A minibinder against competence protein ComK from Priestia

The starting design is a helical minibinder of 91 residues that lays its first two helices across strands and neighboring loops of ComK. The target sequence shown may be just one domain of the protein. All structures and binding effects described here are computed, and none comes from a laboratory measurement.

Target: MTNDEKYQIGLTTKALIPVNDPVHRTKVLDEAGEYMLSKTCKQLLEEACIRELSTFKGSIAAVRKMFPYKQLTPLVINRSQAIIAFPTSSPNDYGCAWIFASHVHTSHTLATVDPTSMLIHFKDGTFIPVKLSYYSLEKSWPERLLFVITV

Starting design: DEIKKRIYKAVEEIAKEYQKEYKKLLKLAEEKGSEELLEEIYKARADLIQKYYKKLAKDPDKLSDEDYREDYQEEMEKLLKKYRKKLEKLQ

Predicted structure:
Amino acid sequence: MTNDEKYQIGLTTKALIPVNDPVHRTKVLDEAGEYMLSKTCKQLLEEACIRELSTFKGSIAAVRKMFPYKQLTPLVINRSQAIIAFPTSSPNDYGCAWIFASHVHTSHTLATVDPTSMLIHFKDGTFIPVKLSYYSLEKSWPERLLFVITV
Amino acid sequence: DEIKKRIYKAVEEIAKEYQKEYKKLLKLAEEKGSEELLEEIYKARADLIQKYYKKLAKDPDKLSDEDYREDYQEEMEKLLKKYRKKLEKLQ
């Protein structure tokens, strides 16, 4: 295993991007750089939840009980440190990426989202393309951003 | 698809050319304590990048167009110069 396989989700994690590669399953975008990992996005997220004495399923269920999320529910890993990830599609989809809310400028992201171009901009000036449809983004984005702001 | 991947790469390459200067501006804005200018710089750069990403998405033939590349670089340089001047005028 490379040093990259010891990676743990934390305060500097910006995004988890699934990759279709014989060896690697996740590209991690971090303030320190990019990492290619053999674990899936869900495995990394589950491990992060367990380190917080919770589970992926339990954290999603709790958020849905407190807020009107029906799909694209954010995962709260650590509320006090604002380690909160939102999915770009269903968590069961192979193409589901996870974006860490504290690294995204919410007002700027909302203002620059356009139905024909889908980039998410991080506060450090990097950006990634996203595979959200215009319809899904328009319906879901404000609710997720309001959740992030008020939690 | 392959076209969207090439479009993303083209837009990213130009943004990377100016990333060091951009980060220096953000650091200067933080040092001067101007949250308002920090937000303006974030928004202006993101809007410019989105503008050129959208242009390529509408007309992928521009991937090989030197005028497109030069216009993008020129707008980025003007943006960075504008905010450097604004930050230098602060106390």
């Amino acid at each position: 295993m490379t040093n990259d396989e010891k990676y743990q989700i934390g305060l500097t994690t910006k995004a988890l991007i699934p990759v279709n590669d014989p060896v690697h399953r996740t590209k991690v975008l971090d303030e320190a750089g990019e990492y290619m990992l053999s674990k899936t996005c869900k495995q990394l997220l589950e491990e992060a939840c367990i380190r917080e004495l919770s589970t992926f399923k339990g954290s999603i269920a709790a958020v849905r009980k407190m807020f009107p999320y029906k799909q694209l529910t954010p995962l709260v890993i650590n509320r006090s440190q604002a380690i909160i990830a939102f999915p770009t599609s269903s968590p069961n989809d192979y193409g589901c990426a996870w974006i860490f809310a504290s690294h995204v400028h919410t007002s700027h992201t909302l203002a620059t989202v356009d139905p024909t171009s889908m980039l998410i901009h991080f506060k450090d000036g990097t950006f990634i393309p996203v595979k959200l449809s215009y319809y899904s983004l328009e319906k879901s984005w404000p609710e997720r951003l309001l959740f992030v702001i008020t939690v | 698809d392959e076209i969207k991947k090439r479009i993303y790469k083209a837009v990213e390459e130009i943004a990377k050319e100016y990333q060091k200067e951009y980060k220096k501006l953000l650091k200067l804005a933080e040092e001067k304590g101007s949250e308002e200018l920090l937000e303006e710089i974030y928004k202006a750069r993101a809007d410019l990048i989105q503008k050129y990403y959208k242009k390529l998405a509408k007309d992928p033939d521009k991937l090989s167009d030197e005028d497109y590349r030069e216009d993008y670089q020129e707008e980025m340089e003007k943006l960075l110069k504008k905010y450097r001047k604004k930050l230098e005028k602060l106390q």

Residues numbered above 100 belong to the target, and the rest to the binder unless stated otherwise. On helix 1, Tyr8, Val11, Glu12 and Ala15 gather around Phe127, with Tyr8 also hydrogen bonding to its backbone, while Tyr22 rests on Gly125. On helix 2, Glu39 and Tyr42 meet His105, and Tyr42 and Arg45 hydrogen bond to the backbones of Lys123 and Gly125, respectively. Ala46, Ile49, Gln50 and Tyr53 continue across the surface formed by His108, His121, Phe127, Leu119 and Ser117. Each trial is compared with the working design, the best one up to that point.

Trial 1. Gln50→Asn and Lys54→Ile, both on helix 2, are expected to help. Gln50 lies against Leu119, whereas the shorter Asn50 settles on His121 and hydrogen bonds to it. Lys54 only grazes Asp114 and Ser117, while Ile54 makes a nonpolar contact with Ala111. Elsewhere, Lys4 gains a salt bridge with Asp114 and Gln19 a hydrogen bond to the Asp124 backbone, though Ala46 leaves His108 and Tyr53 leaves Ser117. Either replacement could be responsible, and both enter the working design.

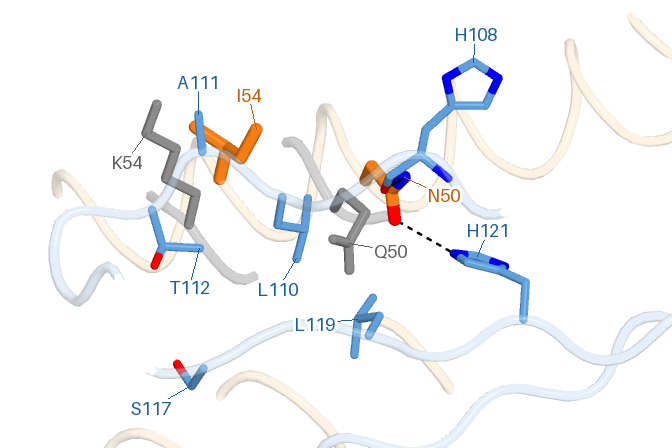
Gln50→Asn and Lys54→Ile near target Ala111, Leu119 and His121, with old side chains gray, new ones orange and target residues blue. In every panel, a dashed line is a polar contact in that particular model; the description keeps to bonds found in a majority of the models.

Trial 2. Tyr22→Phe on helix 1 with Arg45→Lys on helix 2 is expected to hurt. Without its hydroxyl, residue 22 no longer holds against Gly125. Lys45 keeps the hydrogen bond to that glycine's backbone but loses arginine's packing. Glycine leaves the backbone exposed for side chains to lie on, so uncovering it may be the cost. Neither replacement is kept.

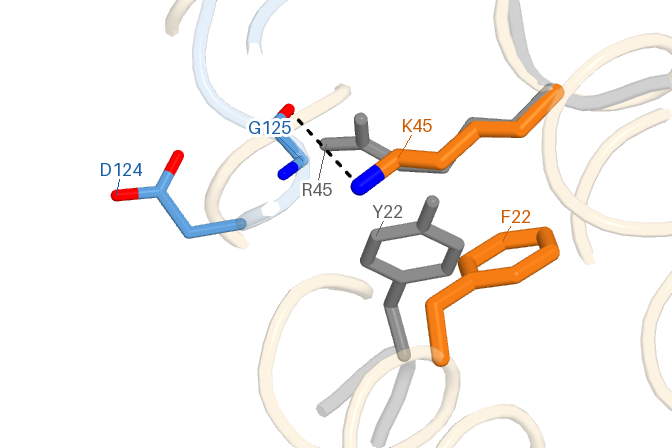
Tyr22→Phe and Arg45→Lys beside target Asp124 and Gly125.

Trial 3. Ala15→Arg, on helix 1, is expected to hurt badly and is dropped. Alanine sits directly against Phe127. Arginine still touches that ring and adds Thr126, but Tyr8 loses contact with Ile128. A long, charged side chain probably crowds a spot where a methyl group lets the helix lie close.

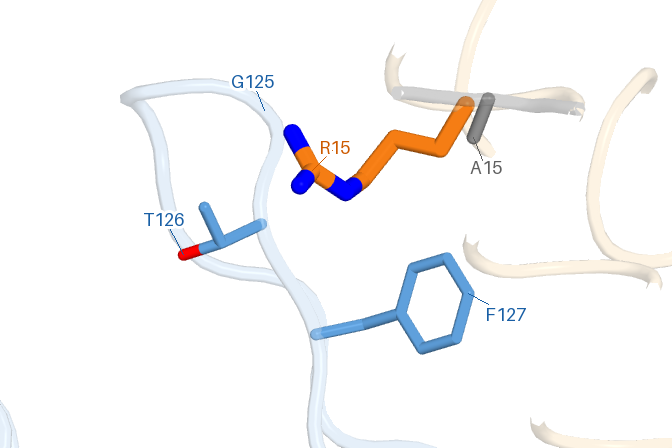
Ala15→Arg beside target Gly125, Thr126 and Phe127.

Trial 4. Gln19→Ser on helix 1 and Ile49→Gly on helix 2 are expected to make little difference. Serine gives up the hydrogen bond to the Asp124 backbone, glycine gives up the packing on His121 and Phe127, and Ile54 slips off Ala111. The contacts do not explain why so much can be lost at no evident cost. The working design stays as it is.

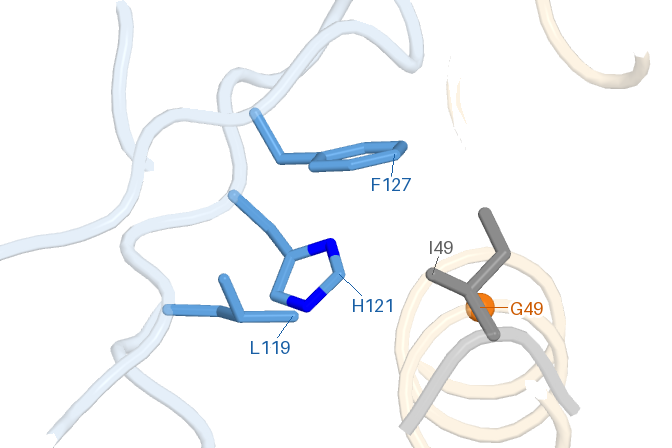
Ile49→Gly opposite target Leu119, His121 and Phe127.

Trial 5. With Gln19→Lys alone, predicted binding is about the same. Lysine merely brushes Asp124 and Thr126, forming no salt bridge in place of glutamine's hydrogen bond, and Tyr22 comes off Gly125. That hydrogen bond again looks dispensable, and the Tyr22 contact alone seems unlikely to account for trial 2. Gln19 remains.

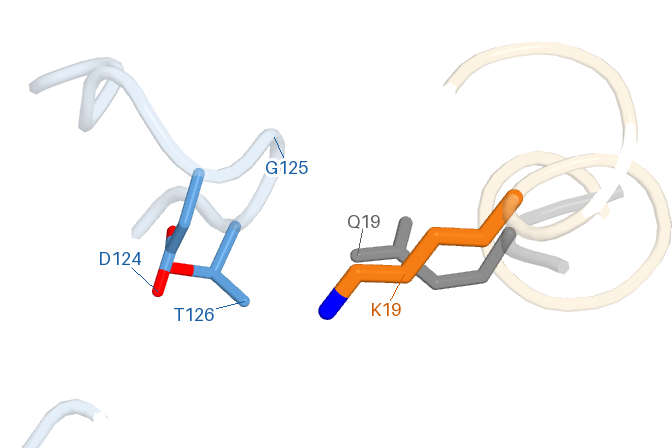
Gln19→Lys near target Asp124, Gly125 and Thr126.

Trial 6. Tyr42→Arg, on helix 2, is expected to help and joins the working design. Both side chains lie against His105 and Lys123, but arginine also hydrogen bonds to the Lys123 backbone, a bond the tyrosine makes in the starting design and lacks after trial 1. Its flexible chain and guanidinium tip may serve packing and bonding together more easily than a rigid ring. Leu26 now reaches Asp124 and Asn50 reaches His108. The gain comes despite Ile54 leaving Ala111 and Glu12 nearing the like charge of the target's Glu34.

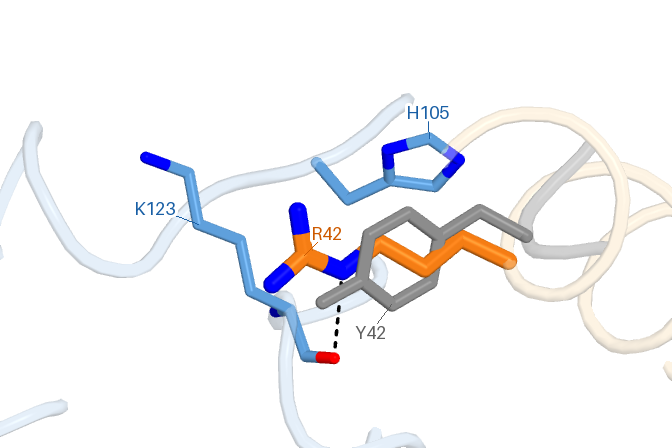
Tyr42→Arg beside target His105 and Lys123.

Trial 7. Glu39→Ser and Asn50→Gln, both on helix 2, are expected to hurt. Residue 39 only skims His105 in either form. The longer Gln50 abandons His108 and His121, turning to lie on Leu119 and hydrogen bond to the backbones of Ser117 and Leu119. Leaving the histidines is the likelier cause, although this pairing cannot prove it. Both replacements are discarded.

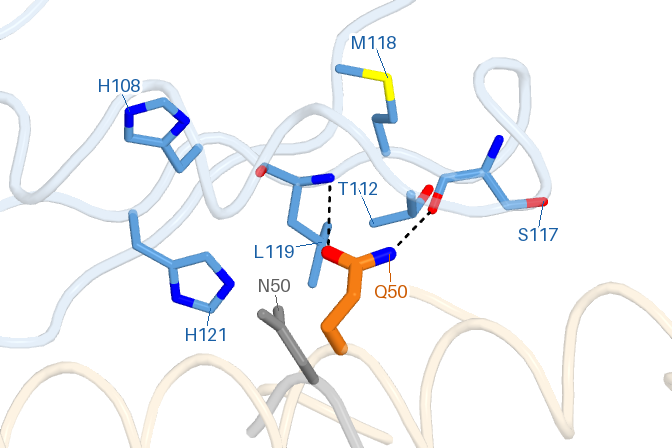
Asn50→Gln among target His108, Ser117, Leu119 and His121.

Trial 8. Tyr22→Arg and Lys23→Tyr on helix 1, with Ala57→Met on helix 2, are expected to hurt severely. In the working design, Tyr22 covers Asp124 and Gly125, Lys23 lies just within reach of Asp124 and the target's Glu31, and Ala57 touches Val113. The variant cannot be placed reliably on the target, so there are no new contacts to interpret or to single out a cause. None of the three is kept.

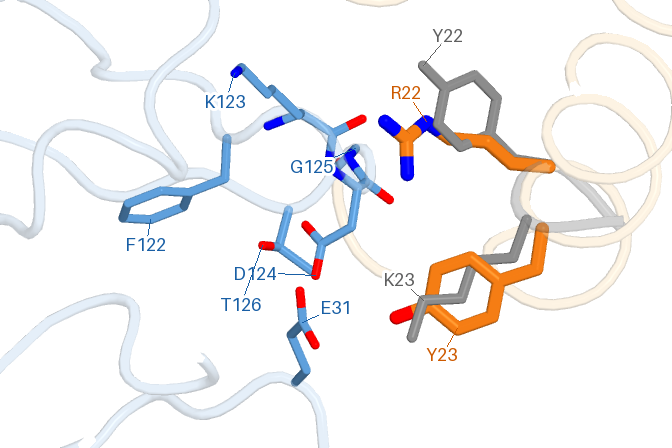
Tyr22→Arg and Lys23→Tyr near target Glu31, Asp124 and Gly125, with the variant superimposed on the earlier design's pose.

Trial 9. No real change is expected from Tyr8→Pro and Lys23→Thr, both on helix 1. Proline retains contact with Pro129 but loses tyrosine's packing on Phe127 and Ile128 and its hydrogen bond to the Phe127 backbone. Thr23 loses only glancing contacts, and the salt bridge from Lys4 to Asp114 disappears. Since proline also tends to disrupt helices, this tolerance is surprising, and the contacts leave it unexplained. The working design is unchanged.

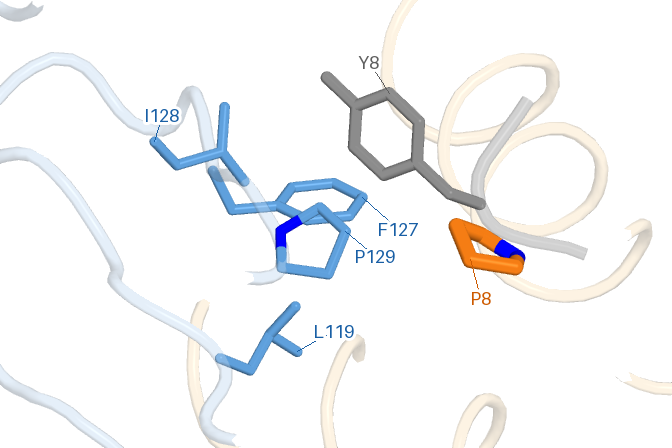
Tyr8→Pro near target Phe127, Ile128 and Pro129.

Trial 10. Glu39→Arg and Lys58→Ile, far apart on helix 2, are expected to hurt and are set aside. Arg39 loses glutamate's faint contact with His105, while Ile58 rests on Val113 just as lysine does. A more hydrophobic partner for valine therefore brings no net benefit in this pairing. The charge reversal at 39 might matter, but the contacts change too little to say.

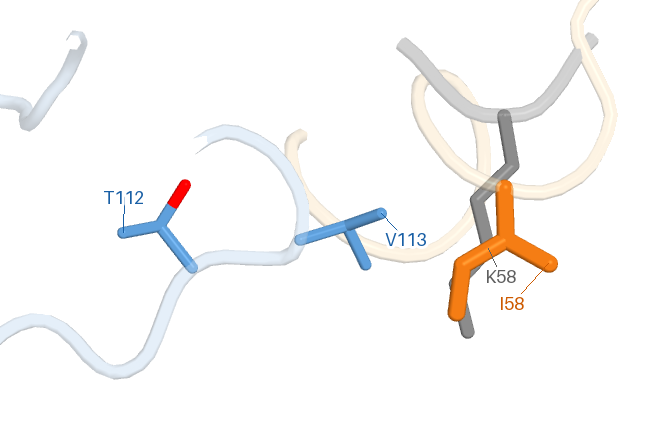
Lys58→Ile beside target Thr112 and Val113.

Trial 11. The neighboring helix 2 replacements Arg42→Thr and Lys43→Leu are expected to hurt. Threonine hydrogen bonds to His105 but gives up arginine's packing and its bond to the Lys123 backbone. Leu43 finds His108, where lysine only grazes His105, and Ile54 picks up Val113. Meanwhile Gln19, Tyr22 and Leu26 all lose Asp124. This suggests that a long residue at 42 helps hold the loop containing Lys123 and Asp124, though Leu43 may contribute to the loss. The pair is not retained.

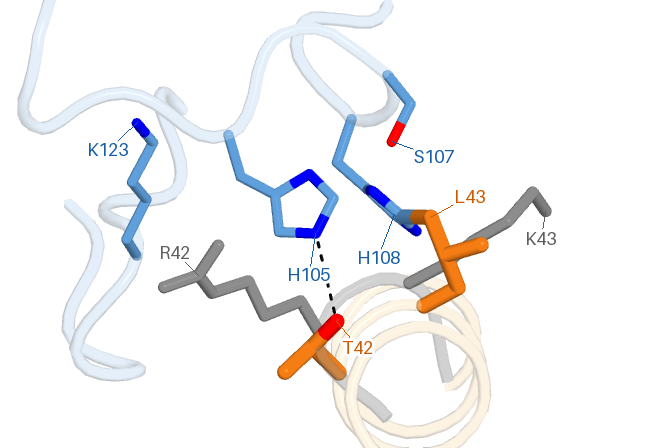
Arg42→Thr and Lys43→Leu near target His105, His108 and Lys123.

Trial 12. Asp1→Asn at the binder's N-terminus, with Lys43→Gln and Arg45→Ile on helix 2, is expected to help. Residue 1 has no lasting target contact before or after. Gln43 turns a marginal contact with His105 into hydrogen bonding that also involves backbone, and its neutral amide, both donor and acceptor, is well suited to histidine. Ile45 gives up arginine's packing and hydrogen bond at Gly125, and Leu26 leaves Asp124. Gln43 is the most plausible source of the gain, but it is not tested alone. All three are carried forward.

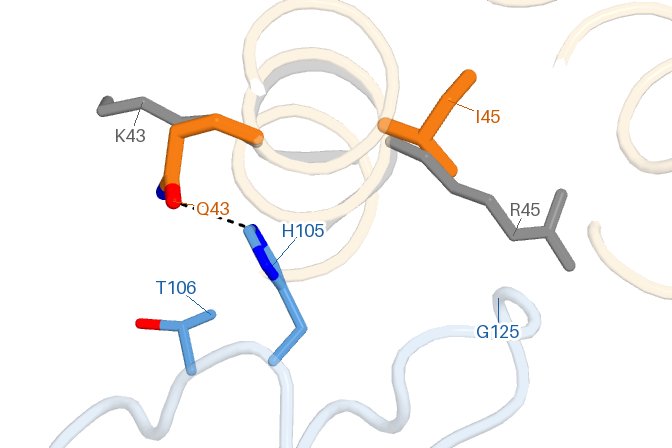
Lys43→Gln and Arg45→Ile near target His105, Thr106 and Gly125.

Trial 13. Arg42→Val is expected to hurt greatly, so arginine stays. Valine cannot hydrogen bond through its side chain and loses Lys123 altogether, sitting instead against His105, His108 and His121. The binder shifts on the target, with Asn50 leaving His108 and Tyr53 leaving Leu110. This single replacement supports the inference from trial 11 that position 42 needs enough reach to span His105 and Lys123.

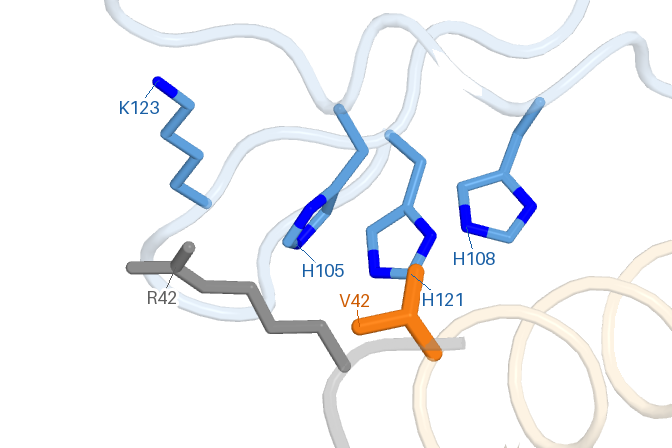
Arg42→Val among target His105, His108, His121 and Lys123.

Trial 14. Lys5→Glu, early in helix 1, is expected to be neutral. Neither side chain has a persistent contact with the target, which probably explains why reversing the charge matters so little. Lys5 is retained.

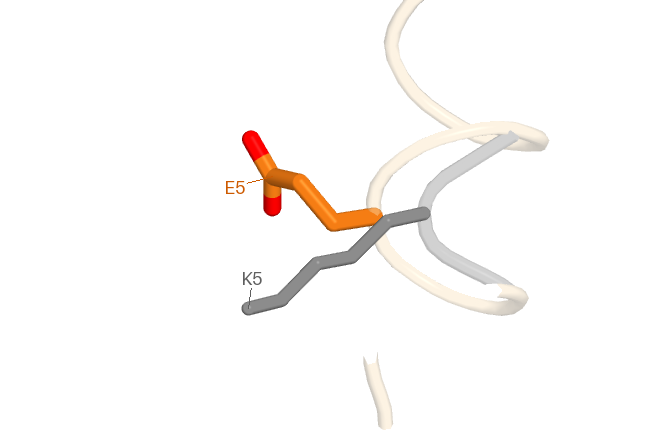
Lys5→Glu, with no target residue near enough to be drawn.

Trial 15. Gln19→Asp on helix 1, with Gln43→Leu and Ile49→Gln on helix 2, is expected to hurt sharply and is not kept. No dependable bound arrangement emerges, so any explanation rests on the old contacts. Asp19 would put a negative charge near Asp124, Leu43 could not offer His105 a side-chain hydrogen bond, and Gln49 would bring a polar group against His121 and Phe127. Trial 4 tolerates smaller residues at 19 and 49, so missing contacts there are unlikely to be the whole reason.

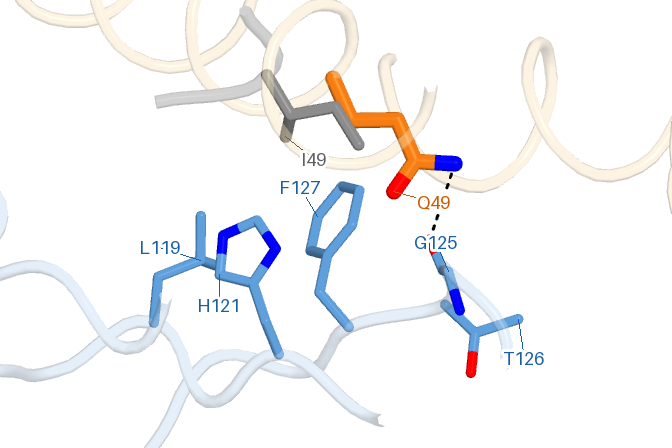
Ile49→Gln near target Leu119, His121 and Phe127.

Trial 16. Glu12→Lys on helix 1, with Glu39→Gly and Gln43→His on helix 2, is expected to hurt heavily. In the working design, Glu12 lies on Phe127 near the target's Glu34, and Glu39 and Gln43 both hydrogen bond to His105. The variant sits differently, with Lys12 on Pro115, His43 on Phe127 and Gly39 just brushing that ring. Lysine removes the like-charge pairing but does not pair with Glu34. Losing the hold on His105 may let the binder move, though no one replacement can be blamed. All three are dropped.

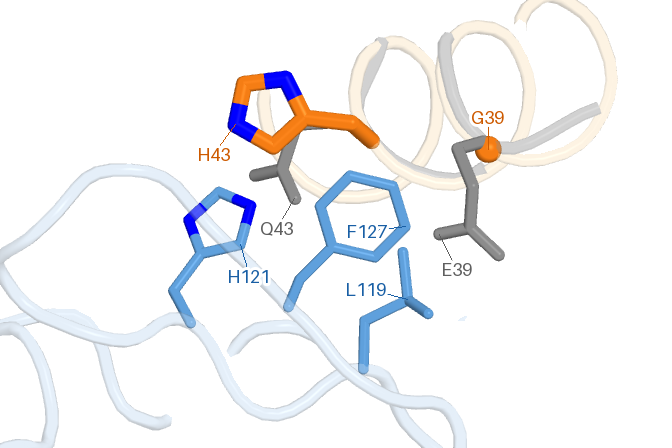
Gln43→His and Glu39→Gly near target Leu119, His121 and Phe127, with the old binder superimposed on the new pose.

Trial 17. Asn50→Gln, this time alone, is expected to hurt, and asparagine is kept. Glutamine preserves the hydrogen bond to His121 but trades packing on His108 and His121 for Leu119. In line with trials 1 and 7, the shorter amide appears to fit the histidines better, and the hydrogen bond by itself does not seem sufficient.

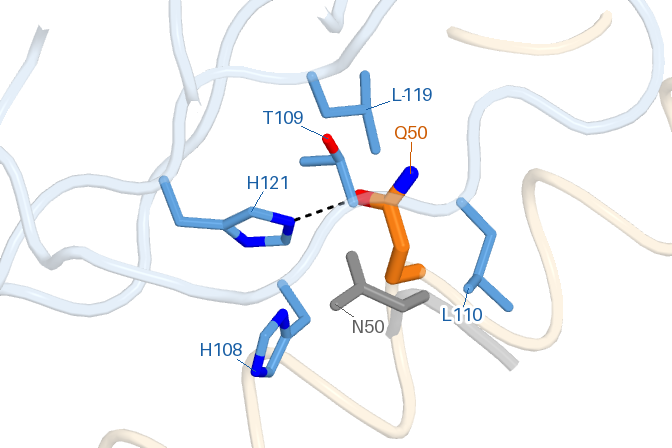
Asn50→Gln among target His108, Leu119 and His121.

The best design overall is the one from trial 12, carrying Asp1→Asn, Tyr42→Arg, Lys43→Gln, Arg45→Ile, Gln50→Asn and Lys54→Ile. It is predicted to bind far better than the starting design, and its interface is modelled with confidence.

Final design: NEIKKRIYKAVEEIAKEYQKEYKKLLKLAEEKGSEELLEEIRQAIADLINKYYIKLAKDPDKLSDEDYREDYQEEMEKLLKKYRKKLEKLQ

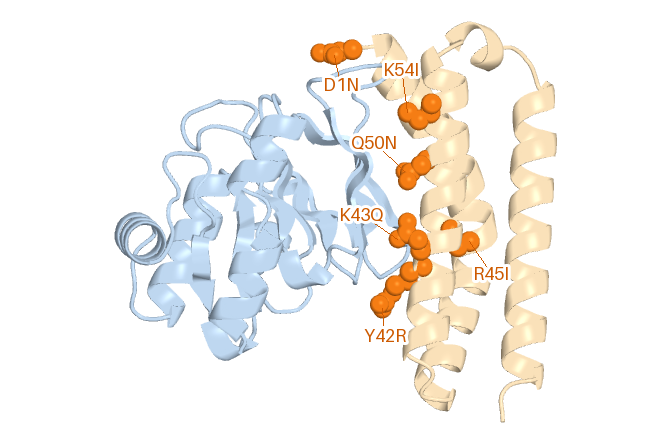
The final complex, with the target pale blue, the binder pale orange and side chains that differ from the start shown as orange spheres.

The predictions favor a binder whose second helix meets the target's histidines with polar side chains of the right length. Single replacements give the firmest guidance: arginine at 42, spanning His105 and Lys123 and bonding to the latter's backbone; asparagine at 50, against His108 and His121; and, on helix 1, a small alanine at 15, against Phe127. Gln43 and Glu39, both hydrogen bonding to His105, also appear favored, as does Tyr22 over Asp124 and Gly125, but that evidence comes only from combined replacements.

Val11, Ala46, Ile49, Tyr53 and Ala57 supply packing across Phe127, His121, Leu119, Leu110 and Val113, though none is tested alone. Positions 5, 8, 19, 23 and 49 each tolerate at least one replacement, and the bond from 45 to Gly125 can be spared, so a visible contact is not always a necessary one. The predictions argue against short, branched residues at 42, a bulky charged residue at 15 and the longer amide at 50, and more tentatively against removing the polar partners of His105.